The target is a glycosyltransferase family 2 protein from Empedobacter, and the sequence used may be only one domain of it.

Target sequence: MNDLISIIIPIYKVDNYLDSCLKSVQNQSYKNFEVLLINDGSPDNSEIICLDYVNKDKRFTYYYKENGGVSSARNLGLDNAKGEFVVFIDSDDSVEENYLKDFVEHYVDDKILIIQDLTKEINGTVKVNRLGFLENKKNNFI

Starting minibinder, the first reference: QRRVLSPDQKMALKKRGPGYWTFYAFGFETLEAPLEFLLSLDVEILGPPKFRERIVGDKLIRYFEIPFRWLKR

Modelled complex:
């Protein structure tokens, strides 16, 4: 079963970069996602760009709020996110094709075995079948 | 601001159960930046950060986990 990823994209004064960002999100290899486009009162053409994606891809949803800063935009996205994972992508960045897939592949519920003593490769692949915890007080802090 | 983000450095939030979540930060050498980001979301940290390593395929994956709850959610 594919976990739903909620992608929160705060938007303010980024119309020059926004299409590149949204295209990179739309083209992700992992497909089970929703995108929450949070317009933080942007005075530029960002709304038109957002609405184009909403109209052509049902995974995109547009929200508008008066400017309140990036944290307020992220919070509005969090209030509406339905995914089991939440990621934030800045609207002036783009993401590589496997960006989302790597979250899903690297997630392991509490059963990850950390094998620092096992240095061998098995056919170029090592599967972690259980969690080994280095959770004493020394290992819990950097 | 015009970066192509690679999968080597990323952050995510995962719901673990009613009222608690885990923050994941992959590929960071220290906690400074990921912790600053997490705290900007108005959260209460529920326990000390944990550092984890594992092998996925032929890659060594290193990340921090931080348990938290929302202050306002």
């Amino acid at each position: 079963m594919n976990d739903l990823i909620s992608i929160i994209i705060p938007i303010y004064k980024v119309d020059n970069y926004l299409d590149s960002c949204l295209k990179s999100v739309q083209n992700q290899s992992y497909k089970n996602f929703e995108v929450l486009l949070i317009n933080d009162g942007s005075p530029d053409n960002s709304e038109i760009i957002c609405l184009d994606y909403v109209n052509k891809d049902k995974r995109f949803t547009y929200y508008y709020k008066e400017n309140g800063g990036v944290s307020s935009a992220r919070n509005l996205g969090l209030d509406n996110a339905k995914g089991e994972f939440v990621v934030f992508i800045d609207s002036d960045d783009s993401v590589e094709e496997n960006y989302l897939k790597d979250f899903v592949e690297h997630y392991v519920d509490d059963k990850i075995l950390i094998i620092q003593d096992l240095t061998k490769e098995i056919n170029g692949t090592v599967k972690v079948n259980r969690l080994g915890f280095l959770e004493n007080k020394k290992n819990n802090f950097i | 601001q015009r970066r192509v983000l690679s999968p080597d450095q990323k952050m995510a939030l995962k719901k673990r159960g009613p009222g608690y979540w885990t923050f994941y930060a992959f590929g960071f050498e220290t906690l400074e930046a990921p912790l600053e980001f997490l705290l900007s979301l108005d959260v209460e940290i529920l326990g000390p950060p944990k550092f984890r390593e594992r092998i996925v395929g032929d890659k060594l994956i290193r990340y921090f986990e931080i348990p938290f709850r929302w202050l306002k959610r």

All structures and outcomes described here are computed, not measured; they are what a structure prediction model expects, and real binding may differ.

The first mutant has lysine in place of Arg3, in the binder's N-terminal loop. Predicted binding is essentially unchanged, and the reference stays as it is. Arg3 forms a salt bridge with the target's Asp93 and backbone hydrogen bonds to Asp93 and Ser94. Lys3 keeps only the backbone pairing with Ser94. The positive charge is retained, which may be part of why the lost contacts cost so little.

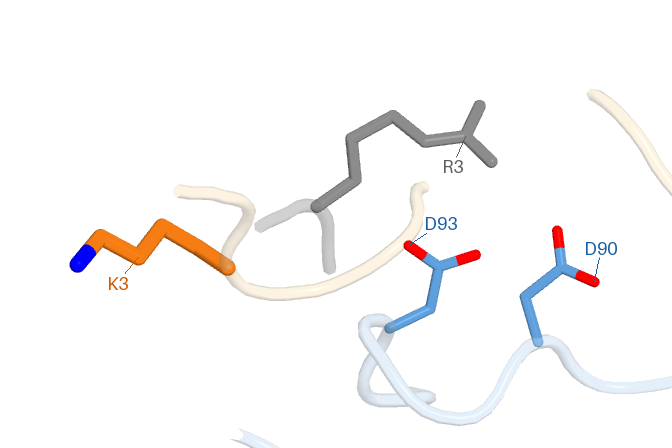
Close-up of lysine in place of the binder's Arg3, with the old side chain in gray, the new one in orange and the target's Asp90 and Asp93 in blue. Each close-up shows one of several predicted models, with close polar atoms joined by dashes; some don't hold up in repeat predictions, and the text doesn't count them.

The next mutant combines two edits: isoleucine in place of Leu13, on the first strand, and alanine in place of Ile61, on the fifth. Together they are predicted to weaken binding, so neither is kept. In the reference, Leu13 lies against the target's Val86 and Phe88 and pairs with Val86 through its backbone, while Ile61 touches His106. The model finds no reliable placement for the mutant, so its new contacts cannot be read. Alanine is smaller than isoleucine and may leave His106 less well covered, but the two effects cannot be separated here.

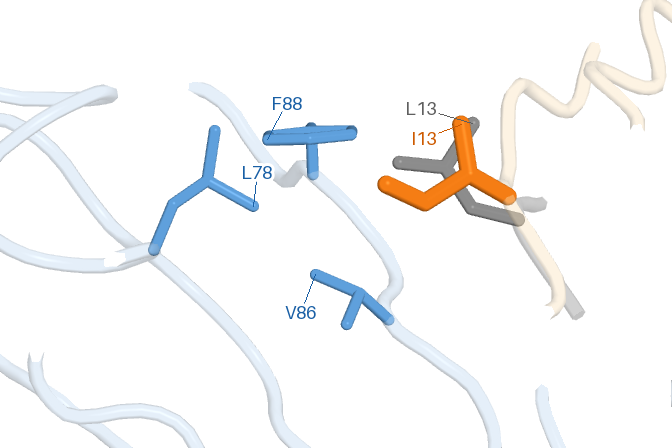
Close-up of isoleucine in place of the binder's Leu13, with the target's Leu78, Val86 and Phe88.

Glycine in place of Leu41, in the loop after the binder's helix, is the next edit. It is predicted to be damaging, and the reference does not change. Leu41 rests on the target's Phe88 and on Arg74. Glycine has no side chain to fill that space, and the likely reason for the weaker prediction is this loss of nonpolar contact. The mutant's own placement is too uncertain to confirm it.

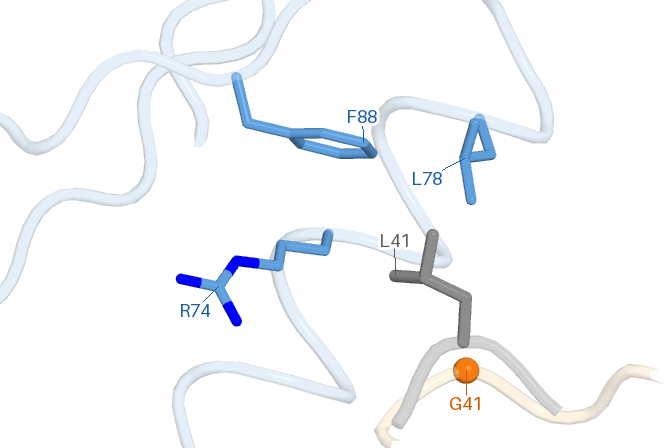
Close-up of glycine in place of the binder's Leu41, the mutant laid onto the earlier design's pose, with the target's Arg74, Leu78 and Phe88.

Position 13 is edited again, now alone, with tryptophan in place of Leu13. Predicted binding is weaker than for the reference, which keeps its leucine. The original side chain meets Val86 and Phe88 of the target. Tryptophan is also nonpolar but much larger, and may be too bulky for the space leucine occupies. As the model gives no dependable pose, this remains an inference.

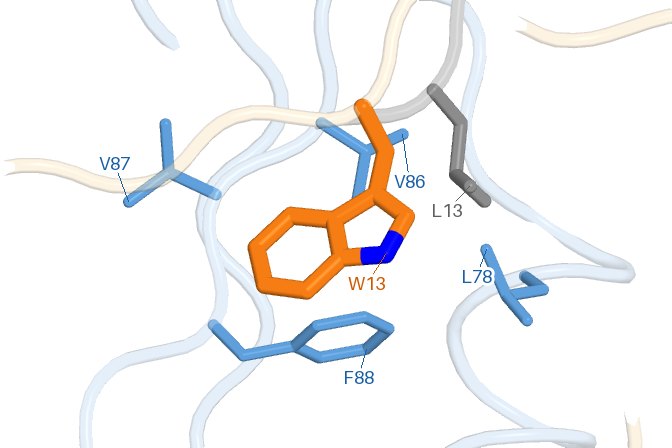
Close-up of tryptophan in place of the binder's Leu13, with the target's Leu78, Val86, Val87 and Phe88.

The following mutant has lysine in place of Arg16, near the end of the first strand. The edit is predicted to be tolerated, with no real gain or loss, and is not carried forward. Arg16 makes only slight contact with the target's Tyr107, Asp109 and Asp110, whereas Lys16 forms a salt bridge with Asp110. The binder also shifts: Arg52 gains a salt bridge with Asp117, while Leu5 and Lys10 lose some contacts. Both side chains are positively charged, which suits this acidic stretch and may explain the similar result.

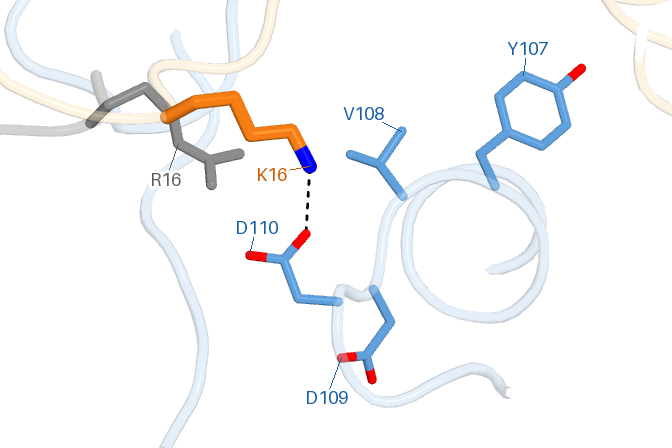
Close-up of lysine in place of the binder's Arg16, with the target's Tyr107, Val108, Asp109 and Asp110.

One residue earlier on the same strand, the next edit puts arginine in place of Lys15. Predicted binding is much stronger, and this mutant becomes the reference. Lys15 pairs with the target's Glu84 through its backbone alone. Arg15 keeps that pairing, lies against Glu84, and its side chain hydrogen-bonds to the backbone of Ala81 and Gly83. The gain plausibly comes from these added polar contacts, although the whole binder shifts as well, bringing Leu13 and Trp21 onto the target's Leu78.

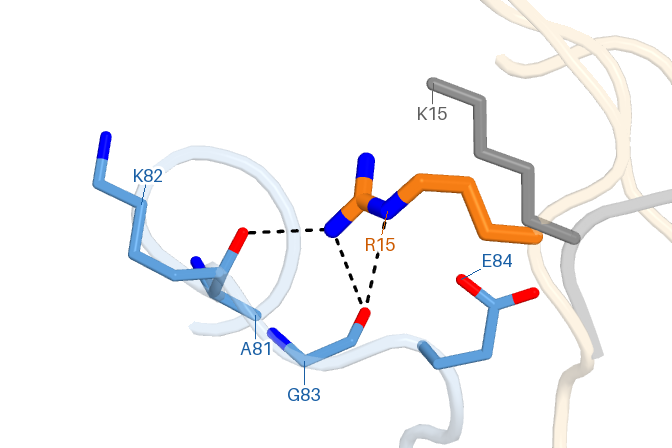
Close-up of arginine in place of the binder's Lys15, with the target's Ala81, Lys82, Gly83 and Glu84.

Starting from the reference with Arg15, another mutant has methionine in place of that arginine. Predicted binding is much weaker, and Arg15 stays. Met15 retains the backbone pairing with Glu84 but loses the side-chain hydrogen bonds to Ala81 and Gly83 and the contact with Glu84. Methionine is uncharged and cannot replace those hydrogen bonds, which probably accounts for much of the loss. The pose moves too, and Pro7 loses its contacts with the target's Glu96 and Asp102.

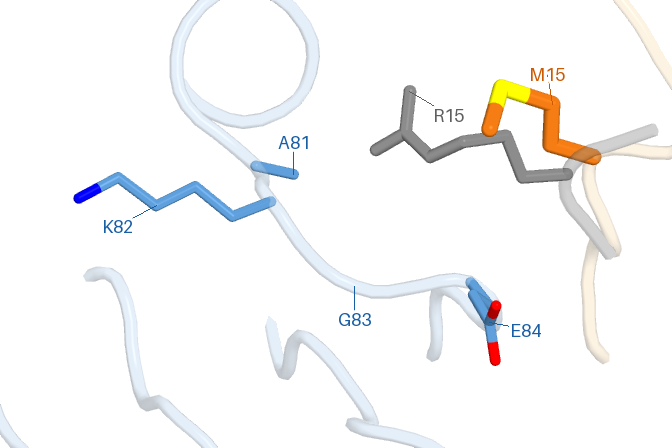
Close-up of methionine in place of the binder's Arg15, with the target's Ala81, Lys82, Gly83 and Glu84.

On the fourth strand, the next mutant has phenylalanine in place of Glu53. The edit is predicted to be strongly damaging, and the reference keeps its glutamate. Glu53 has no steady contact with the target, and the mutant has no trustworthy pose, so the contacts do not explain the size of the effect. What changes is clear enough: a charged side chain gives way to a large nonpolar one.

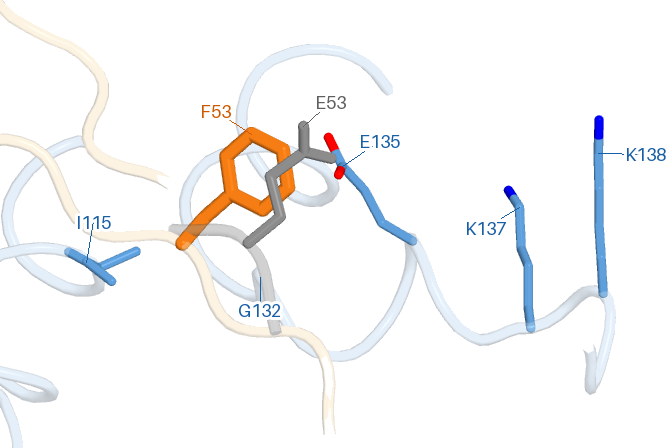
Close-up of phenylalanine in place of the binder's Glu53, with the target's Ile115, Gly132, Glu135, Lys137 and Lys138.

Attention turns to the second strand, with threonine in place of Tyr24. This is predicted to weaken binding greatly, and the edit is dropped. In the reference, Tyr24 lies against Tyr107 of the target. Threonine keeps a hydroxyl group but is small and has no ring, so it probably covers Tyr107 poorly. The model does not settle on a pose that would show this directly.

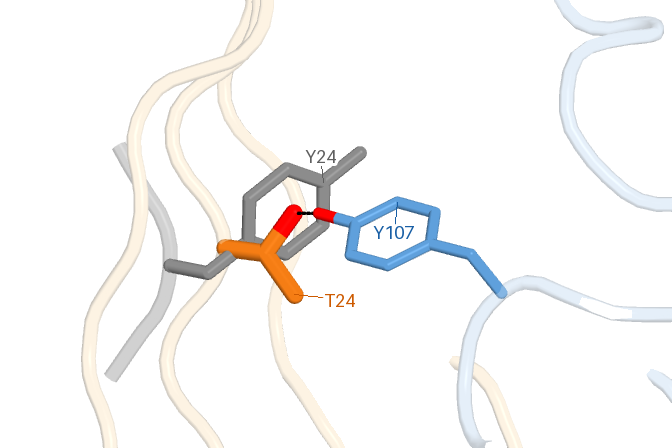
Close-up of threonine in place of the binder's Tyr24, with the target's Tyr107.

The same position then receives glutamate in place of Tyr24. Predicted binding is again much weaker, and tyrosine remains. Glu24 still touches the target's Tyr107, so contact alone is not enough. It lacks the aromatic ring and brings a negative charge to a target surface that has several acidic residues nearby, a likely disadvantage. Elsewhere, Leu13 and Trp21 lose their contacts with Leu78, while a few new contacts form near the N-terminus.

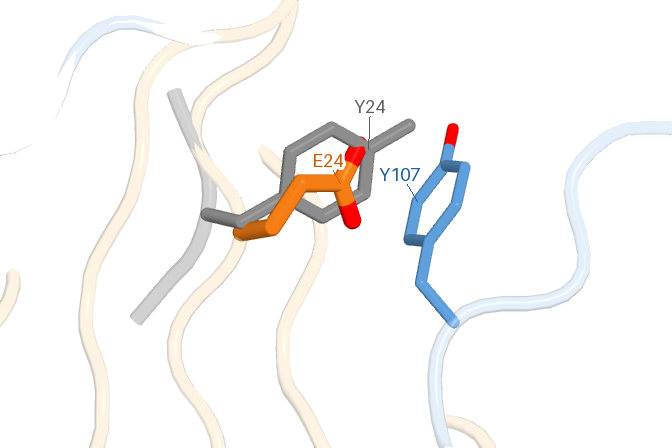
Close-up of glutamate in place of the binder's Tyr24, with the target's Tyr107.

The next edit is glutamate in place of Gly57, in the loop between the fourth and fifth strands. It is predicted to be tolerated, and the reference is unchanged. Neither residue makes steady contact with the target, which fits the absence of a clear effect. The pose shifts slightly in the contacts it reports, with Pro7 no longer touching Asp102.

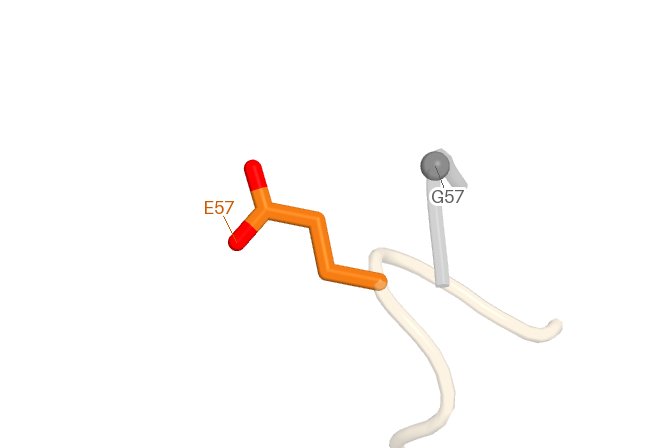
Close-up of glutamate in place of the binder's Gly57, the old binder laid onto the new pose, with no target residue close enough to be drawn.

Back in the N-terminal loop, a mutant has asparagine in place of Pro7. Predicted binding stays about level with the reference, which retains proline. Pro7 touches the target's Glu96 and Asp102; Asn7 gives up Glu96 but gains a hydrogen bond to Asp102. The new polar contact may simply offset the lost one.

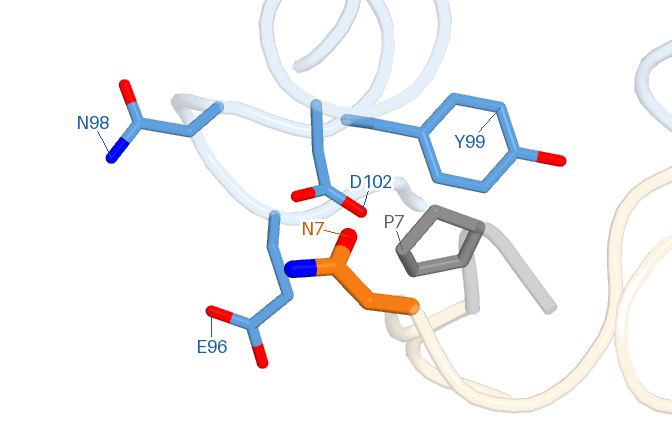
Close-up of asparagine in place of the binder's Pro7, with the target's Glu96, Asn98, Tyr99 and Asp102.

Position 24 is edited once more, with phenylalanine in place of Tyr24. Even this close relative is predicted to weaken binding greatly, so the reference keeps tyrosine. Phe24 still lies against Tyr107 of the target, and the only chemical difference is the missing hydroxyl group. That polar group therefore appears to matter alongside the ring. The pose also shifts, and Lys14 and Arg15 lose contact with Glu84, so the hydroxyl may not act alone.

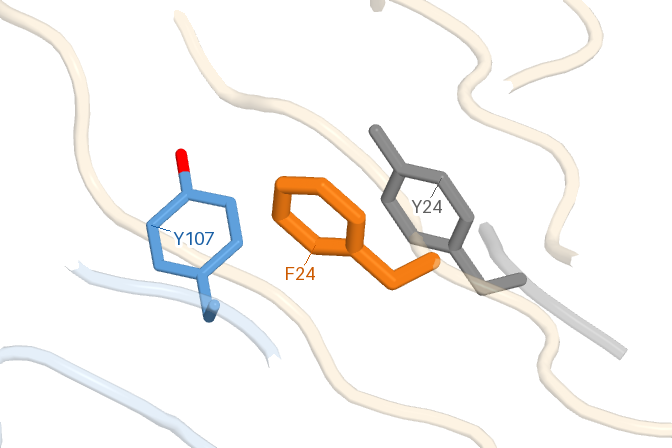
Close-up of phenylalanine in place of the binder's Tyr24, with the target's Tyr107.

The next mutant has phenylalanine in place of Leu5, in the N-terminal loop. Predicted binding is about the same, and the edit is not adopted. Leu5 touches the target's Asp93, Val95 and Tyr99 and pairs through its backbone with Ser94 and Glu96. In the shifted pose, Phe5 has no steady contact, and Arg3 loses its interactions with Asp93 and Ser94. These losses would suggest a weaker prediction, so the contacts do not explain the level result.

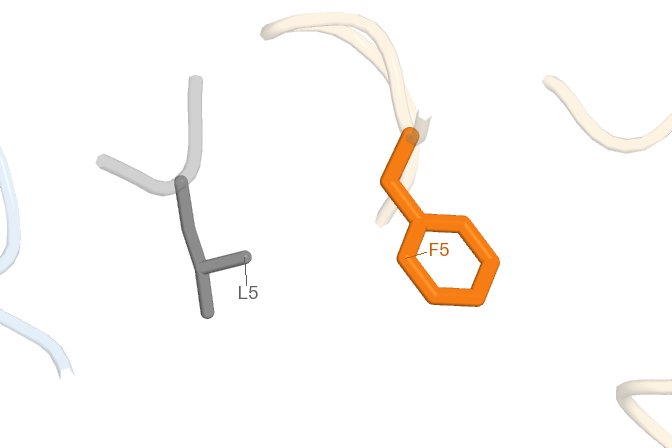
Close-up of phenylalanine in place of the binder's Leu5, the old binder laid onto the new pose, with no target residue close enough to be drawn.

On the first strand, leucine in place of Lys14 is the next edit. It is predicted to be strongly damaging, and lysine is retained. Lys14 forms a salt bridge with the target's Glu84 and also touches Phe85 and Tyr107. Leu14 still reaches Glu84 and Phe85 but has no charge to pair with the glutamate, the most likely reason for the drop. Contacts made by Phe26, Asp42 and Arg54 also change as the pose shifts.

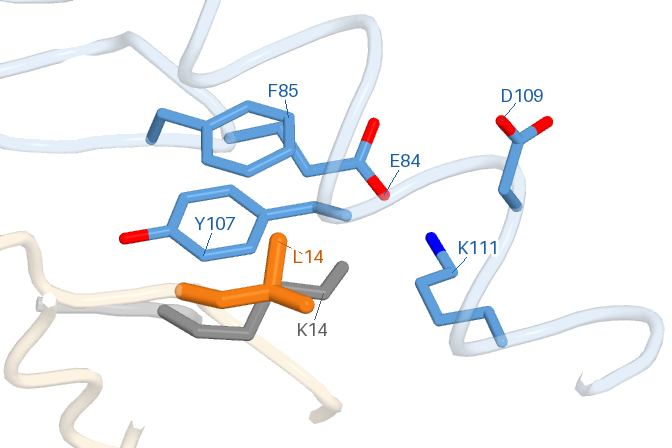
Close-up of leucine in place of the binder's Lys14, with the target's Glu84, Phe85, Tyr107, Asp109 and Lys111.

Further along the same strand, a mutant has methionine in place of Lys10. Predicted binding is much stronger, and Met10 joins Arg15 in the new reference. Lys10 lies near the target's Tyr99, Asp102 and Phe103. Met10 gives up Asp102, keeps the two aromatic residues and adds Val87. An uncharged, flexible side chain probably suits this largely nonpolar surface better than lysine does.

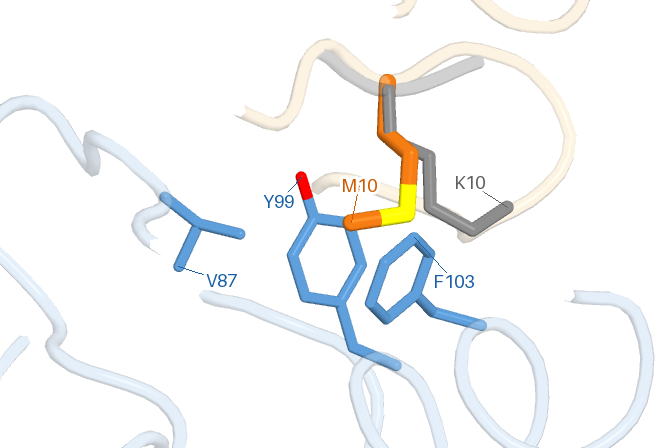
Close-up of methionine in place of the binder's Lys10, the old binder laid onto the new pose, with the target's Val87, Tyr99 and Phe103.

The fourth strand is edited again, with histidine in place of Ile55. The change is predicted to be tolerated, leaving the reference as it was. Neither side chain has steady contact with the target, so a small effect is unsurprising.

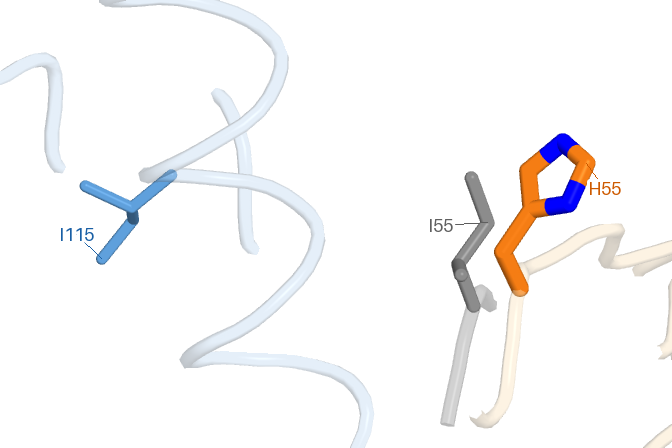
Close-up of histidine in place of the binder's Ile55, with the target's Ile115.

The next edit is lysine in place of Val4, in the N-terminal loop. It is predicted to weaken binding, and valine stays. Val4 lightly touches the target's Ser94, Val95 and Glu96, while Lys4 lies against Glu96 only. Opposite charges might be expected to help here, so the contacts at this position do not clearly explain the result. Ser40 also loses its backbone hydrogen bond to Ser71.

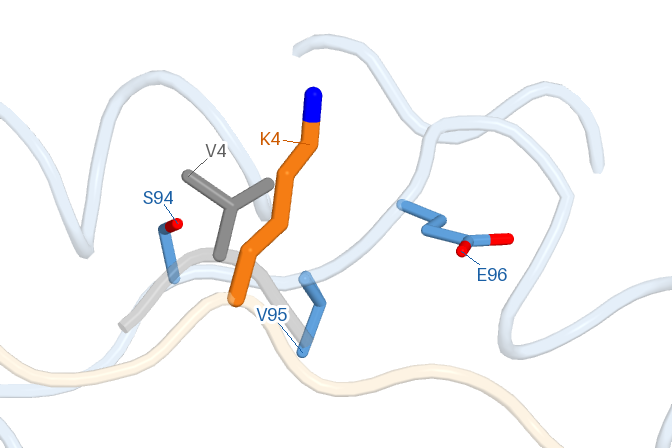
Close-up of lysine in place of the binder's Val4, with the target's Ser94, Val95 and Glu96.

Another mutant combines valine in place of Ala12, on the first strand, with lysine in place of Gly57, in the loop before the fifth. Together the edits are predicted to strengthen binding, and both enter the reference. Ala12 touches only the target's Phe103, whereas the larger Val12 also reaches Phe85 and Val87. Lys57 comes only marginally close to Glu105 and His106. Elsewhere, Lys59 gains a salt bridge with Asp102 and Ser40 a hydrogen bond to Arg74. The added nonpolar contact at position 12 is a plausible contributor, but no mutant separates the two edits.

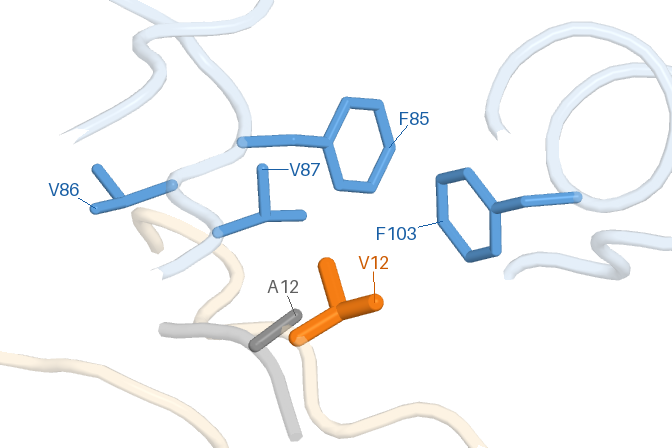
Close-up of valine in place of the binder's Ala12, with the target's Phe85, Val86, Val87 and Phe103.

This last reference is the best design overall. It differs from the starting minibinder by Met10, Val12, Arg15 and Lys57, and its predicted binding is much stronger.

Final design: QRRVLSPDQMMVLKRRGPGYWTFYAFGFETLEAPLEFLLSLDVEILGPPKFRERIVKDKLIRYFEIPFRWLKR

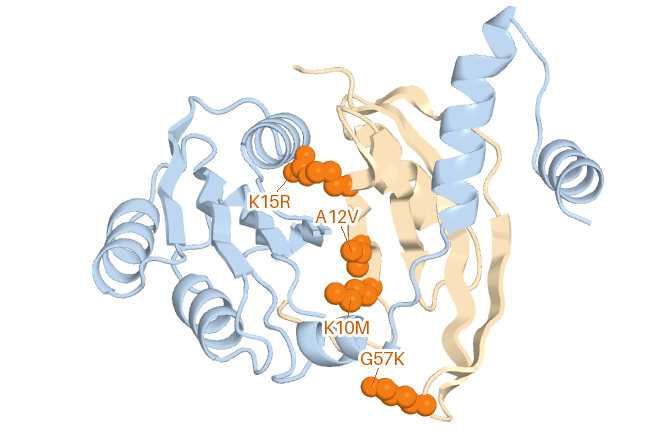
The whole final complex, with the target in pale blue, the binder in pale orange and the side chains that differ from the starting design shown as orange spheres.

Taken together, the predictions favor a binder whose first strand matches the changing chemistry of the target surface. Near Val87, Tyr99 and Phe103, they favor uncharged, nonpolar side chains: methionine at position 10 and, with less certainty because it arrived together with Lys57, valine at position 12. Leucine at position 13 suits Val86 and Phe88. Tryptophan there is predicted to be worse, as is isoleucine, though the latter was tested only alongside the loss of Ile61. Leu41 meets Phe88 from another part of the binder, and removing its side chain is unfavorable.

Around Glu84 the preference turns to positive charge. Lysine at position 14 can pair with the glutamate, and leucine cannot. At position 15, arginine is favored over both lysine and methionine, probably because its side chain also hydrogen-bonds to the backbone of Ala81 and Gly83. Against Tyr107, position 24 calls for tyrosine: threonine, glutamate and phenylalanine are all predicted to be much worse, which suggests that ring and hydroxyl are both needed.

Other positions are more forgiving. The single edits tried at positions 3, 5, 7, 16 and 55 change little, as does glutamate at 57, though this does not show that any residue would do. The predictions advise against lysine at position 4 and phenylalanine at 53, but the contacts give no clear reason for either. The broader lesson is to avoid a charged side chain against the nonpolar patch, an uncharged one beside Glu84, and any trade of Tyr24 for a residue that keeps only part of its chemistry.